Designing an antibody Fv against a transcriptional regulator from Pseudomonadota

Target sequence: MSLNNVYQKAEETAAYLTVLANAKRIEIVCLLEDSEFSVGALADKVHLSQSALSQHLAKLRSQGLVATRRDGQTIYYRLACPLATRLLTMMQDDEQQLTH

Starting heavy and light chains, each numbered sequentially from its first residue: VH: QVQLVQSGSEVKKPGASVTVSCKASGYTFTSYNMHWVRQAPGQGLEWIGWIDPEDGETNYGQKFEDRVSMTRETSISTAYMELRSLRSDDTAVYYCLTLNYVFSPGFSYWGQGTLVTVSS VL: DIQMTQSPSTLSASVGDRVTITCRASQTVDKYLAWYQQKPGKAPNILIYKASKLQNGVPARFSGGGSGTEFTLTISGLQPDDFATYYCQQTDSRTSTFGQGTKVEIK

Folding the sequences together gives this model.
């Protein structure tokens, strides 16, 4: 592994973690683990205005954490990076073990 | 530790307004919506609405839309709920709460409650 | 607003009993439903979130089930500490509503 690959990997990892360092974006990722959702449905479930949700989704899209697909006139969001899911699962499992 | 500390009890006459405050500590105030719920004596829980402290957006239950206003002051981590045009059936304990139902571990933290009594 | 209906309104039971409380939503809430326990003079405490996920520190005798419009809270082996009022709350829509409550009383 070259030094450039190591530095680029670290920068990419830091970018993912920075985008996930927000409670609302964590909630959005958790919802998208279960299913694809339209913007309206996500806003309802996470209790955000659509304007606030759109800003969070743009940040998630910018790092490849979510992707869209069009089905007719409706745009659906889906999770596009399994690393985020695995990270969140690991953090939940570790906390539960620490409390027993 | 998360704490939600509410303002003290109030006695009001019909037609007046009341404002209840809720000061948050132990977490990042802007990360989670603040919800307001009330409970009349001997009755169940009734959801009033939420405010997103980050941008000040609100969403109210249909019953309260024309009488309630929710605001916040982020610099002091405090949310406010104003209920106008009070009636005797608005007598209740009013709670603020912050919660997470999506991400594990879930949580629900409640204020201590504020009794508002509306009587002539 | 989504209406939440609990049954029964009151339930009499003995220590050791298995009790089941039902919550019905007027439209689907997927699995975004929470259960609370409230004792007199206290704020409610969450028991279950996302229909079936047990909150940390809640005894394993509590369990939740269901999805869509029909949900249950089950207490297996009722203890003296469990005599309280229980509420469901939907969190799927932008308005978040509670059921009317179920009081569990000692027989």
């Amino acid at each position: 592994m070259s030094l450039n690959n190591v530095y680029q990997k670290a920068e990419e990892t830091a970018a993912y973690l920075t985008v996930l360092a927000n409670a609302k974006r964590i909630e959005i990722v958790c919802l998208l683990e279960d299913s694809e959702f339209s913007v309206g449905a996500l806003a309802d479930k996470v209790h955000l205005s659509q304007s606030a949700l759109s800003q969070h989704l743009a940040k998630l899209r910018s790092q490849g954490l979510v992707a869209t697909r069009r089905d007719g006139q409706t745009i659906y969001y889906r999770l596009a990076c399994p690393l985020a899911t695995r990270l969140l699962t690991m953090m939940q499992d570790d906390e539960q073990q620490l409390t027993h | 530790q998360v704490q939600l500390v509410q303002s003290g009890s109030e006695v009001k006459k019909p037609g007046a307004s009341v404002t209840v405050s809720c000061k948050a500590s132990g977490y990042t105030f802007t990360s989670y919506n603040m919800h307001w719920v009330r409970q009349a004596p001997g009755q169940g829980l009734e959801w009033i609405g939420w405010i997103d402290p980050e941008d000040g957006e609100t969403n109210y239950g249909q019953k309260f839309e024309d009488r309630v206003s929710m605001t916040r002051e982020t610099s002091i981590s405090t949310a406010y709920m104003e209920l106008r045009s009070l009636r005797s059936d608005d007598t209740a304990v009013y709670y603020c709460l912050t919660l997470n139902y999506v991400f594990s571990p879930g949580f629900s933290y409640w204020g201590q409650g504020t009794l508002v009594t509306v009587s002539s | 607003d989504i209406q939440m209906t609990q049954s029964p309104s009151t339930l009499s039971a003995s220590v050791g009993d298995r009790v089941t409380i039902t919550c019905r939503a007027s439209q689907t809430v997927d699995k975004y439903l929470a259960w609370y326990q409230q004792k007199p003079g206290k704020a409610p405490n969450i028991l279950i979130y996302k229909a079936s996920k047990l909150q940390n520190g809640v005894p394993a005798r509590f369990s939740g089930g269901g999805s869509g419009t029909e949900f249950t809270l089950t207490i297996s082996g009722l203890q003296p500490d469990d005599f309280a009022t229980y509420y469901c709350q939907q969190t799927d829509s932008r308005t978040s509503t509670f059921g009317q409550g179920t009081k569990v009383e000692i027989k």

The structures described here, and the effect of every change, are computed rather than measured.

1. Does heavy-chain Phe103Glu, in CDR-H3, leave predicted binding intact? No, it impairs it. An aromatic ring gives way to a negative charge, but neither version settles into a reliable pose, so no contact can explain the loss. The starting design remains the parent sequence, the best so far and the basis for the next trial.

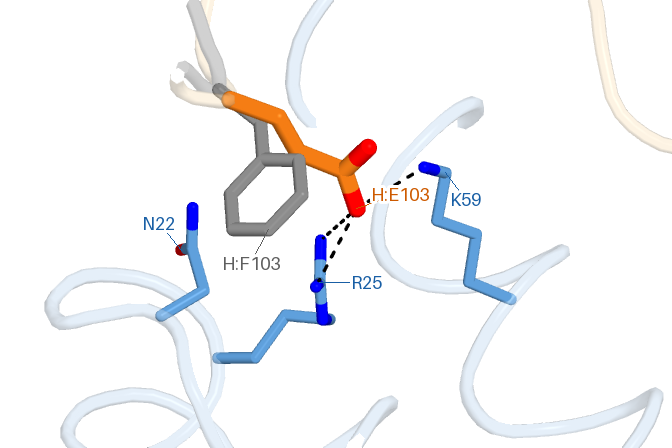
Heavy-chain Phe103Glu near target Asn22, Arg25 and Lys59, with the old binder laid onto the new pose, the old side chain in gray, the new in orange and target residues in blue. Each close-up shows one of several predicted models, with close polar atoms joined by dashes; the text counts only contacts that most of the models share.

2. With light-chain Thr91Asn, in CDR-L3, is the binder predicted to become less sticky toward the target? Yes, less sticky. A branched hydroxyl side chain becomes an amide. The placement on the target is uncertain before and after, which leaves the cause open, and the threonine stays.

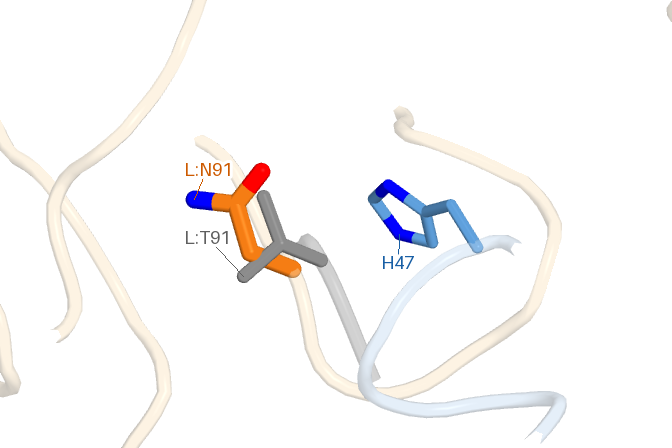
Light-chain Thr91Asn with target His47.

3. Up, down or flat: how does light-chain Arg94Leu affect predicted binding? Down. This CDR-L3 change trades a positive charge for a hydrocarbon side chain. Again there is no trustworthy complex from which to read a reason, and the parent sequence stands.

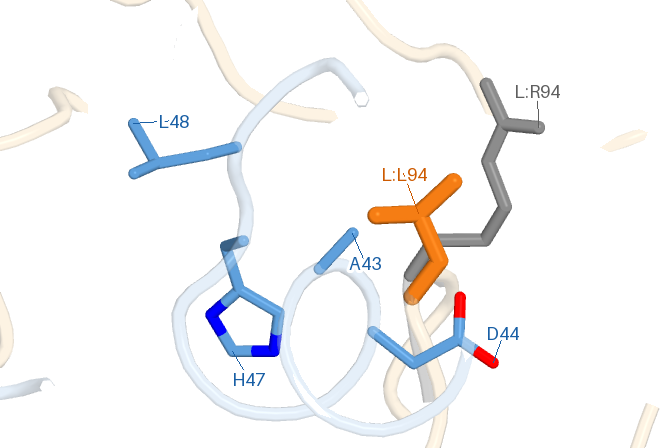
Light-chain Arg94Leu with target Ala43, Asp44, His47 and Leu48.

4. Is the heavy-chain Tyr32Asp variant predicted to be a stronger binder? No, a weaker one. CDR-H1 loses a broad ring and gains a short acid, but neither form docks convincingly enough to show why that matters. The tyrosine is kept.

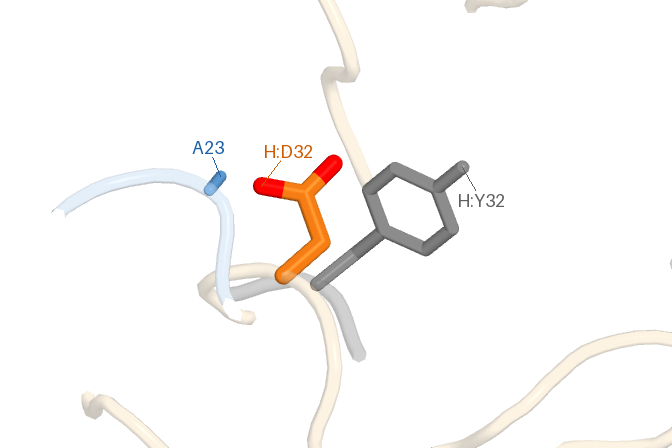
Heavy-chain Tyr32Asp near target Ala23, with the old binder laid onto the new pose.

5. Does heavy-chain Val102Ile preserve predicted binding? Yes, and it greatly improves it. The valine design has no settled pose, whereas the isoleucine in CDR-H3 rests against target Glu27, Leu31 and Val46, all in helices. Isoleucine is just one carbon larger, and that extra reach probably lets it fit snugly against the two hydrophobic residues and the stem of the glutamate. This variant becomes the parent sequence.

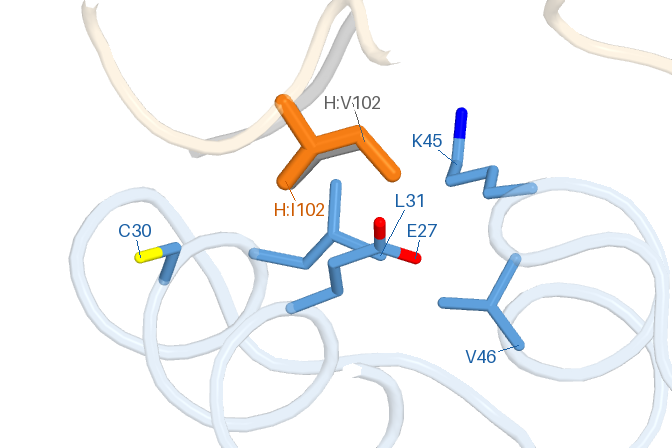
Heavy-chain Val102Ile with target Glu27, Cys30, Leu31, Lys45 and Val46.

6. Does heavy-chain Trp50Lys make the modelled binder less sticky? Yes, much less. The CDR-H2 tryptophan lies against His47 and Leu48 in a target loop, and with lysine the complex no longer has a dependable pose. A thin, charged side chain is likely a poor substitute for the flat ring that covers these residues. The change is dropped.

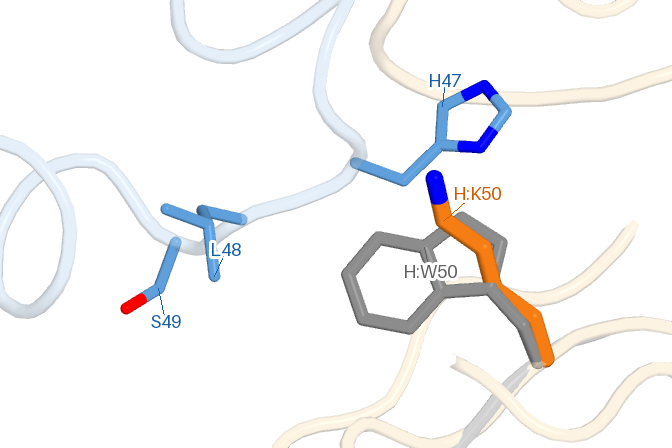
Heavy-chain Trp50Lys near target His47, Leu48 and Ser49, with the variant laid onto the earlier design's pose.

7. Does predicted binding go up, go down or stay flat with heavy-chain Ile102Thr? Down, sharply. Isoleucine's packing against target Glu27, Leu31 and Val46 gives way to an uncertain pose. Threonine is about the size of valine and more polar, so the shortfall of both suggests that this spot needs enough hydrophobic bulk. The isoleucine stays.

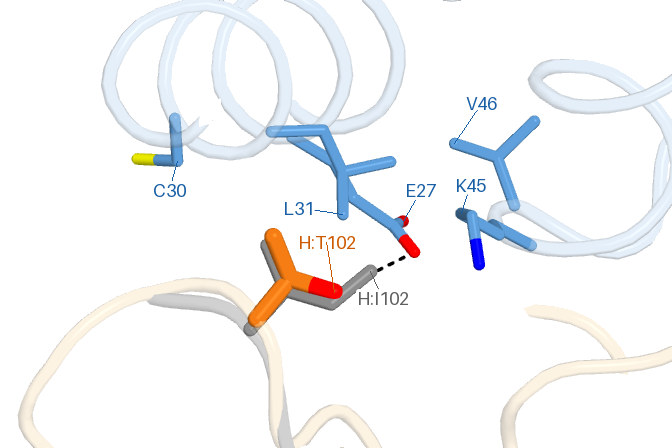
Heavy-chain Ile102Thr with target Glu27, Cys30, Leu31, Lys45 and Val46.

8. Is heavy-chain Asn33Gln expected to give a stronger binder? No, a far weaker one. The CDR-H1 asparagine hydrogen-bonds to target Lys24 and to the backbone of target His47, while the glutamine variant cannot be placed reliably. The amide is the same but sits one carbon farther out, which suggests that reach matters here. The parent sequence keeps asparagine.

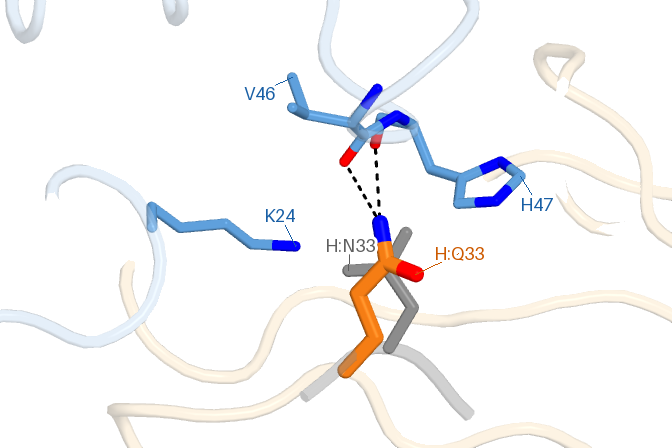
Heavy-chain Asn33Gln with target Lys24, Val46 and His47.

9. Does predicted binding survive heavy-chain Ser104Arg intact? No, it is impaired. The CDR-H3 serine touches target Gln92 and makes a backbone hydrogen bond with it. Arginine still touches Gln92 and adds a salt bridge to target Asp93, but the hydrogen bond goes, as does the contact between heavy-chain Phe103 and target Met91. The new charge pair seems not to repay the disturbed fit, and the serine is retained.

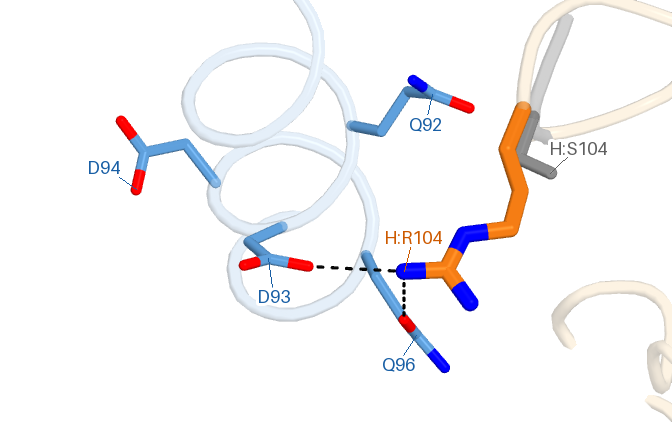
Heavy-chain Ser104Arg with target Gln92, Asp93, Asp94 and Gln96.

10. With heavy-chain Asn33Tyr, is the binder expected to be less sticky? Yes, by a wide margin. Asparagine's hydrogen bonds to target Lys24 and the His47 backbone are replaced by no clear docking at all. Tyrosine, like glutamine, can form hydrogen bonds but is longer, so the site probably has room only for a short polar group. The change is discarded.

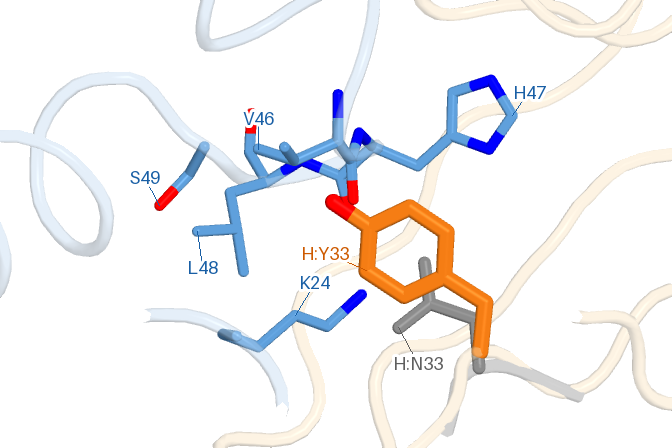
Heavy-chain Asn33Tyr near target Lys24, His47 and Leu48, with the variant laid onto the earlier design's pose.

11. Up, down or flat: what does light-chain Ser93Gly do to predicted binding? Down, a long way. This CDR-L3 position keeps its backbone hydrogen bond to target His47, although heavy-chain Phe103 loses touch with target Met91. The contacts hardly account for so large a drop; glycine may make the loop too flexible. The serine stays.

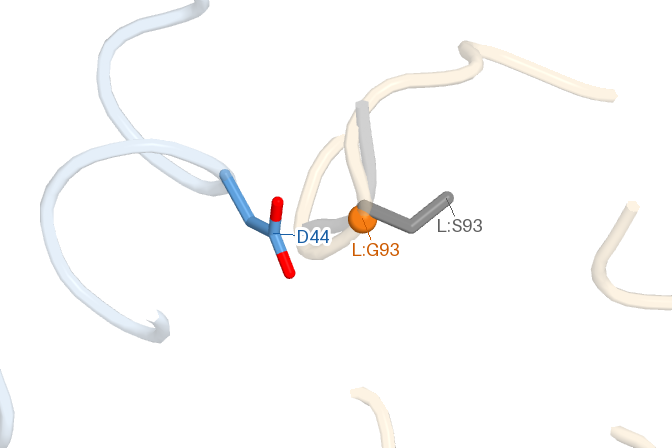
Light-chain Ser93Gly with target Asp44.

12. Is the heavy-chain Asn100Ser variant a stronger binder in the prediction? Yes, stronger. The CDR-H3 asparagine only grazes target Glu27, whereas serine hydrogen-bonds to it. Heavy-chain Ser104 also gains a backbone-to-backbone hydrogen bond with target Asp93. A small hydroxyl suits a carboxylate and may let the loop seat more closely. The change joins the parent sequence.

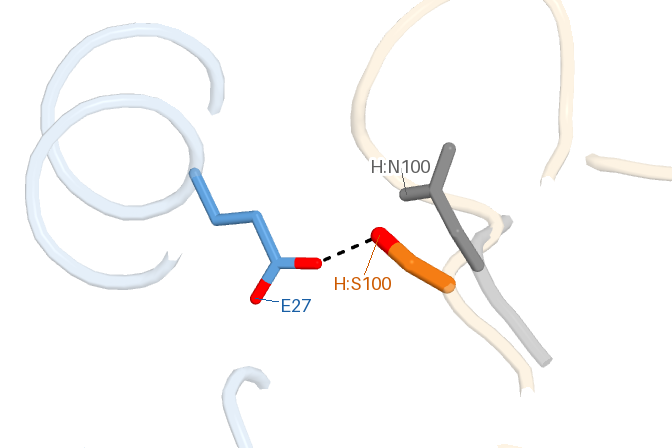
Heavy-chain Asn100Ser with target Glu27.

13. Does heavy-chain Ser104Pro leave modelled binding intact? No, it impairs it severely. Serine touches target Gln92 and makes backbone hydrogen bonds with Gln92 and Asp93, while proline holds no lasting contact with the target. Proline lacks a backbone NH and restricts the loop's shape, and either could be responsible. New packing of light-chain Tyr32 on target Lys45 and light-chain Arg94 on target Ala43 does not compensate, so the change is dropped.

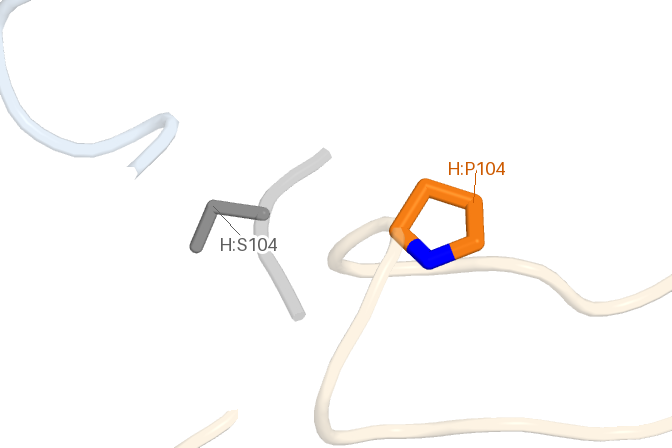
Heavy-chain Ser104Pro, with the old binder laid onto the new pose and no target residue close enough to be drawn.

14. Does light-chain Ser96Val make the binder less sticky in the prediction? No, it becomes stickier. The CDR-L3 serine has no consistent contact with the target, and valine merely brushes target His47. So faint a contact explains little, though the branched side chain may help steady the loop. Valine is carried into the parent sequence.

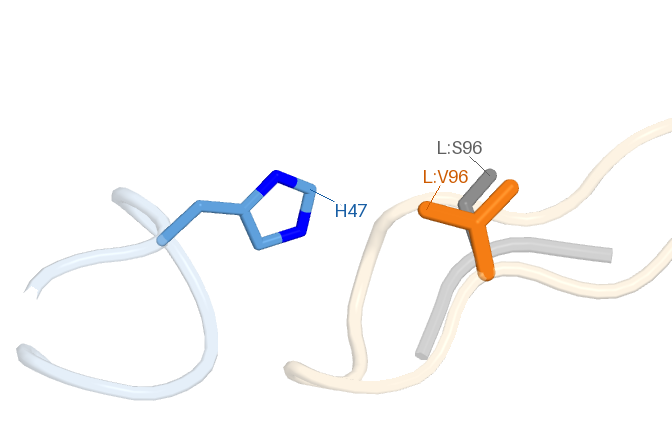
Light-chain Ser96Val with target His47.

15. Is predicted binding up, down or flat with light-chain Lys53Arg? Flat. The CDR-L2 lysine makes no persistent contact, while arginine lies against target Asp93 and Leu98 and forms a salt bridge with Asp93. These contacts are near the target's C-terminus, where mobility and exposure to water may limit their worth. The parent sequence keeps lysine.

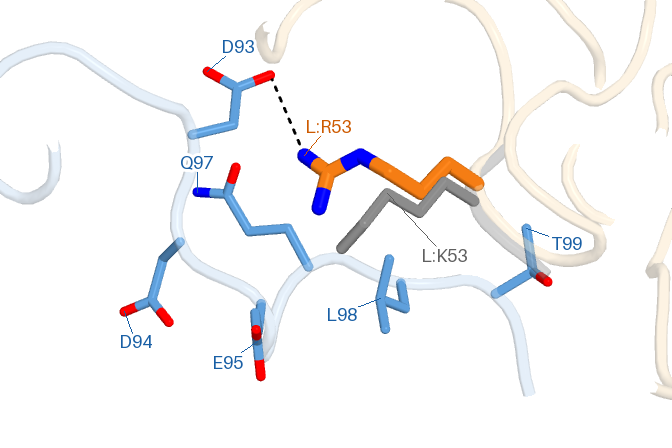
Light-chain Lys53Arg with target Asp93, Leu98 and their neighbors.

16. Is heavy-chain Ser100Met predicted to make a stronger binder? No, a weaker one. Methionine still lies against target Glu27 but cannot supply serine's hydrogen bond. Asparagine also lacks that bond in its model, so a well-placed small donor seems to matter more here than bulk. The serine is kept.

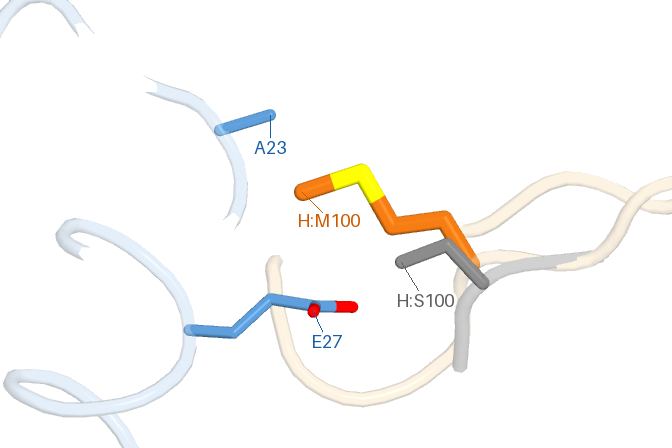
Heavy-chain Ser100Met with target Ala23 and Glu27.

17. Does heavy-chain Phe103Leu leave predicted binding unharmed? No, it impairs it. Phenylalanine packs against target Ile26, Met91 and Gln92; leucine keeps Ile26 and Met91 but exchanges Gln92 for Glu27 and Cys30. Heavy-chain Ile102 also reaches target Cys30, and light-chain Arg94 meets target Ala43 and His47. However, heavy-chain Tyr32 leaves target Ala23, and heavy-chain Ser104 loses its backbone hydrogen bond to target Gln92. The smaller side chain appears to shift the binder into a less favorable position, and phenylalanine stays.

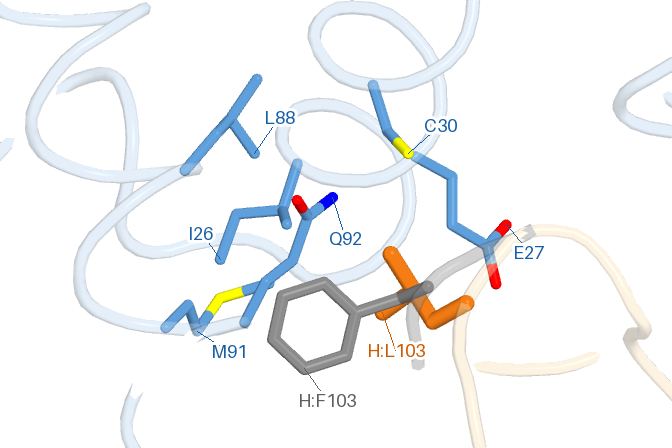
Heavy-chain Phe103Leu with target Ile26, Glu27, Cys30, Leu88, Met91 and Gln92.

The best design overall carries heavy-chain Asn100Ser + Val102Ile and light-chain Ser96Val. It has a confidently modelled interface and is predicted to bind far better than the starting design.

Its sequence is: VH: QVQLVQSGSEVKKPGASVTVSCKASGYTFTSYNMHWVRQAPGQGLEWIGWIDPEDGETNYGQKFEDRVSMTRETSISTAYMELRSLRSDDTAVYYCLTLSYIFSPGFSYWGQGTLVTVSS VL: DIQMTQSPSTLSASVGDRVTITCRASQTVDKYLAWYQQKPGKAPNILIYKASKLQNGVPARFSGGGSGTEFTLTISGLQPDDFATYYCQQTDSRTVTFGQGTKVEIK

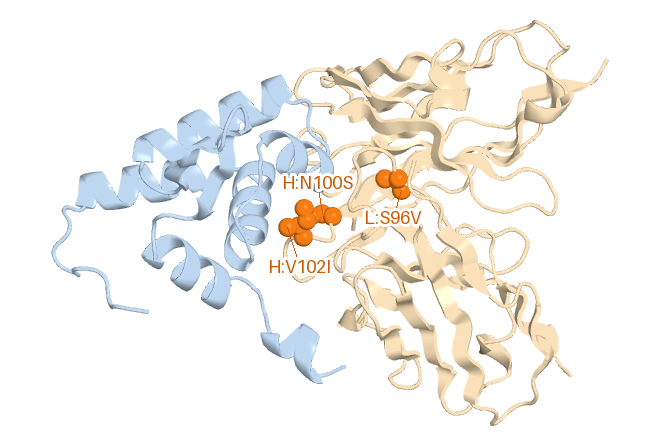
The whole final complex, with the target in pale blue, the binder in pale orange and the side chains that differ from the start as orange spheres.

Against this target, the predictions favor a CDR-H3 with a closely fitted hydrophobic center. Heavy-chain Ile102, the source of the largest gain, covers target Glu27, Leu31 and Val46, and the aromatic heavy-chain Phe103 covers target Ile26, Met91 and Gln92. Small polar residues flank this pair: heavy-chain Ser100 hydrogen-bonds to target Glu27, and heavy-chain Ser104 makes a backbone hydrogen bond with target Gln92.

The other anchor is the target loop around His47. Here the predictions favor the broad ring of heavy-chain Trp50 and the short amide of heavy-chain Asn33, along with backbone hydrogen bonds to His47 from light-chain Thr91 and Ser93 and a valine at light-chain position 96. Nearby, light-chain Asp30 and Asp92 form salt bridges with target Lys45, though neither is tested by a change.

The predictions argue against shrinking heavy-chain positions 102 or 103, enlarging heavy-chain positions 33 or 100, replacing heavy-chain Trp50 with lysine, or placing proline at heavy-chain position 104 or glycine at light-chain position 93. Neither added salt bridge to target Asp93 improves predicted binding, so preserving the central fit looks more valuable than reaching for that charge.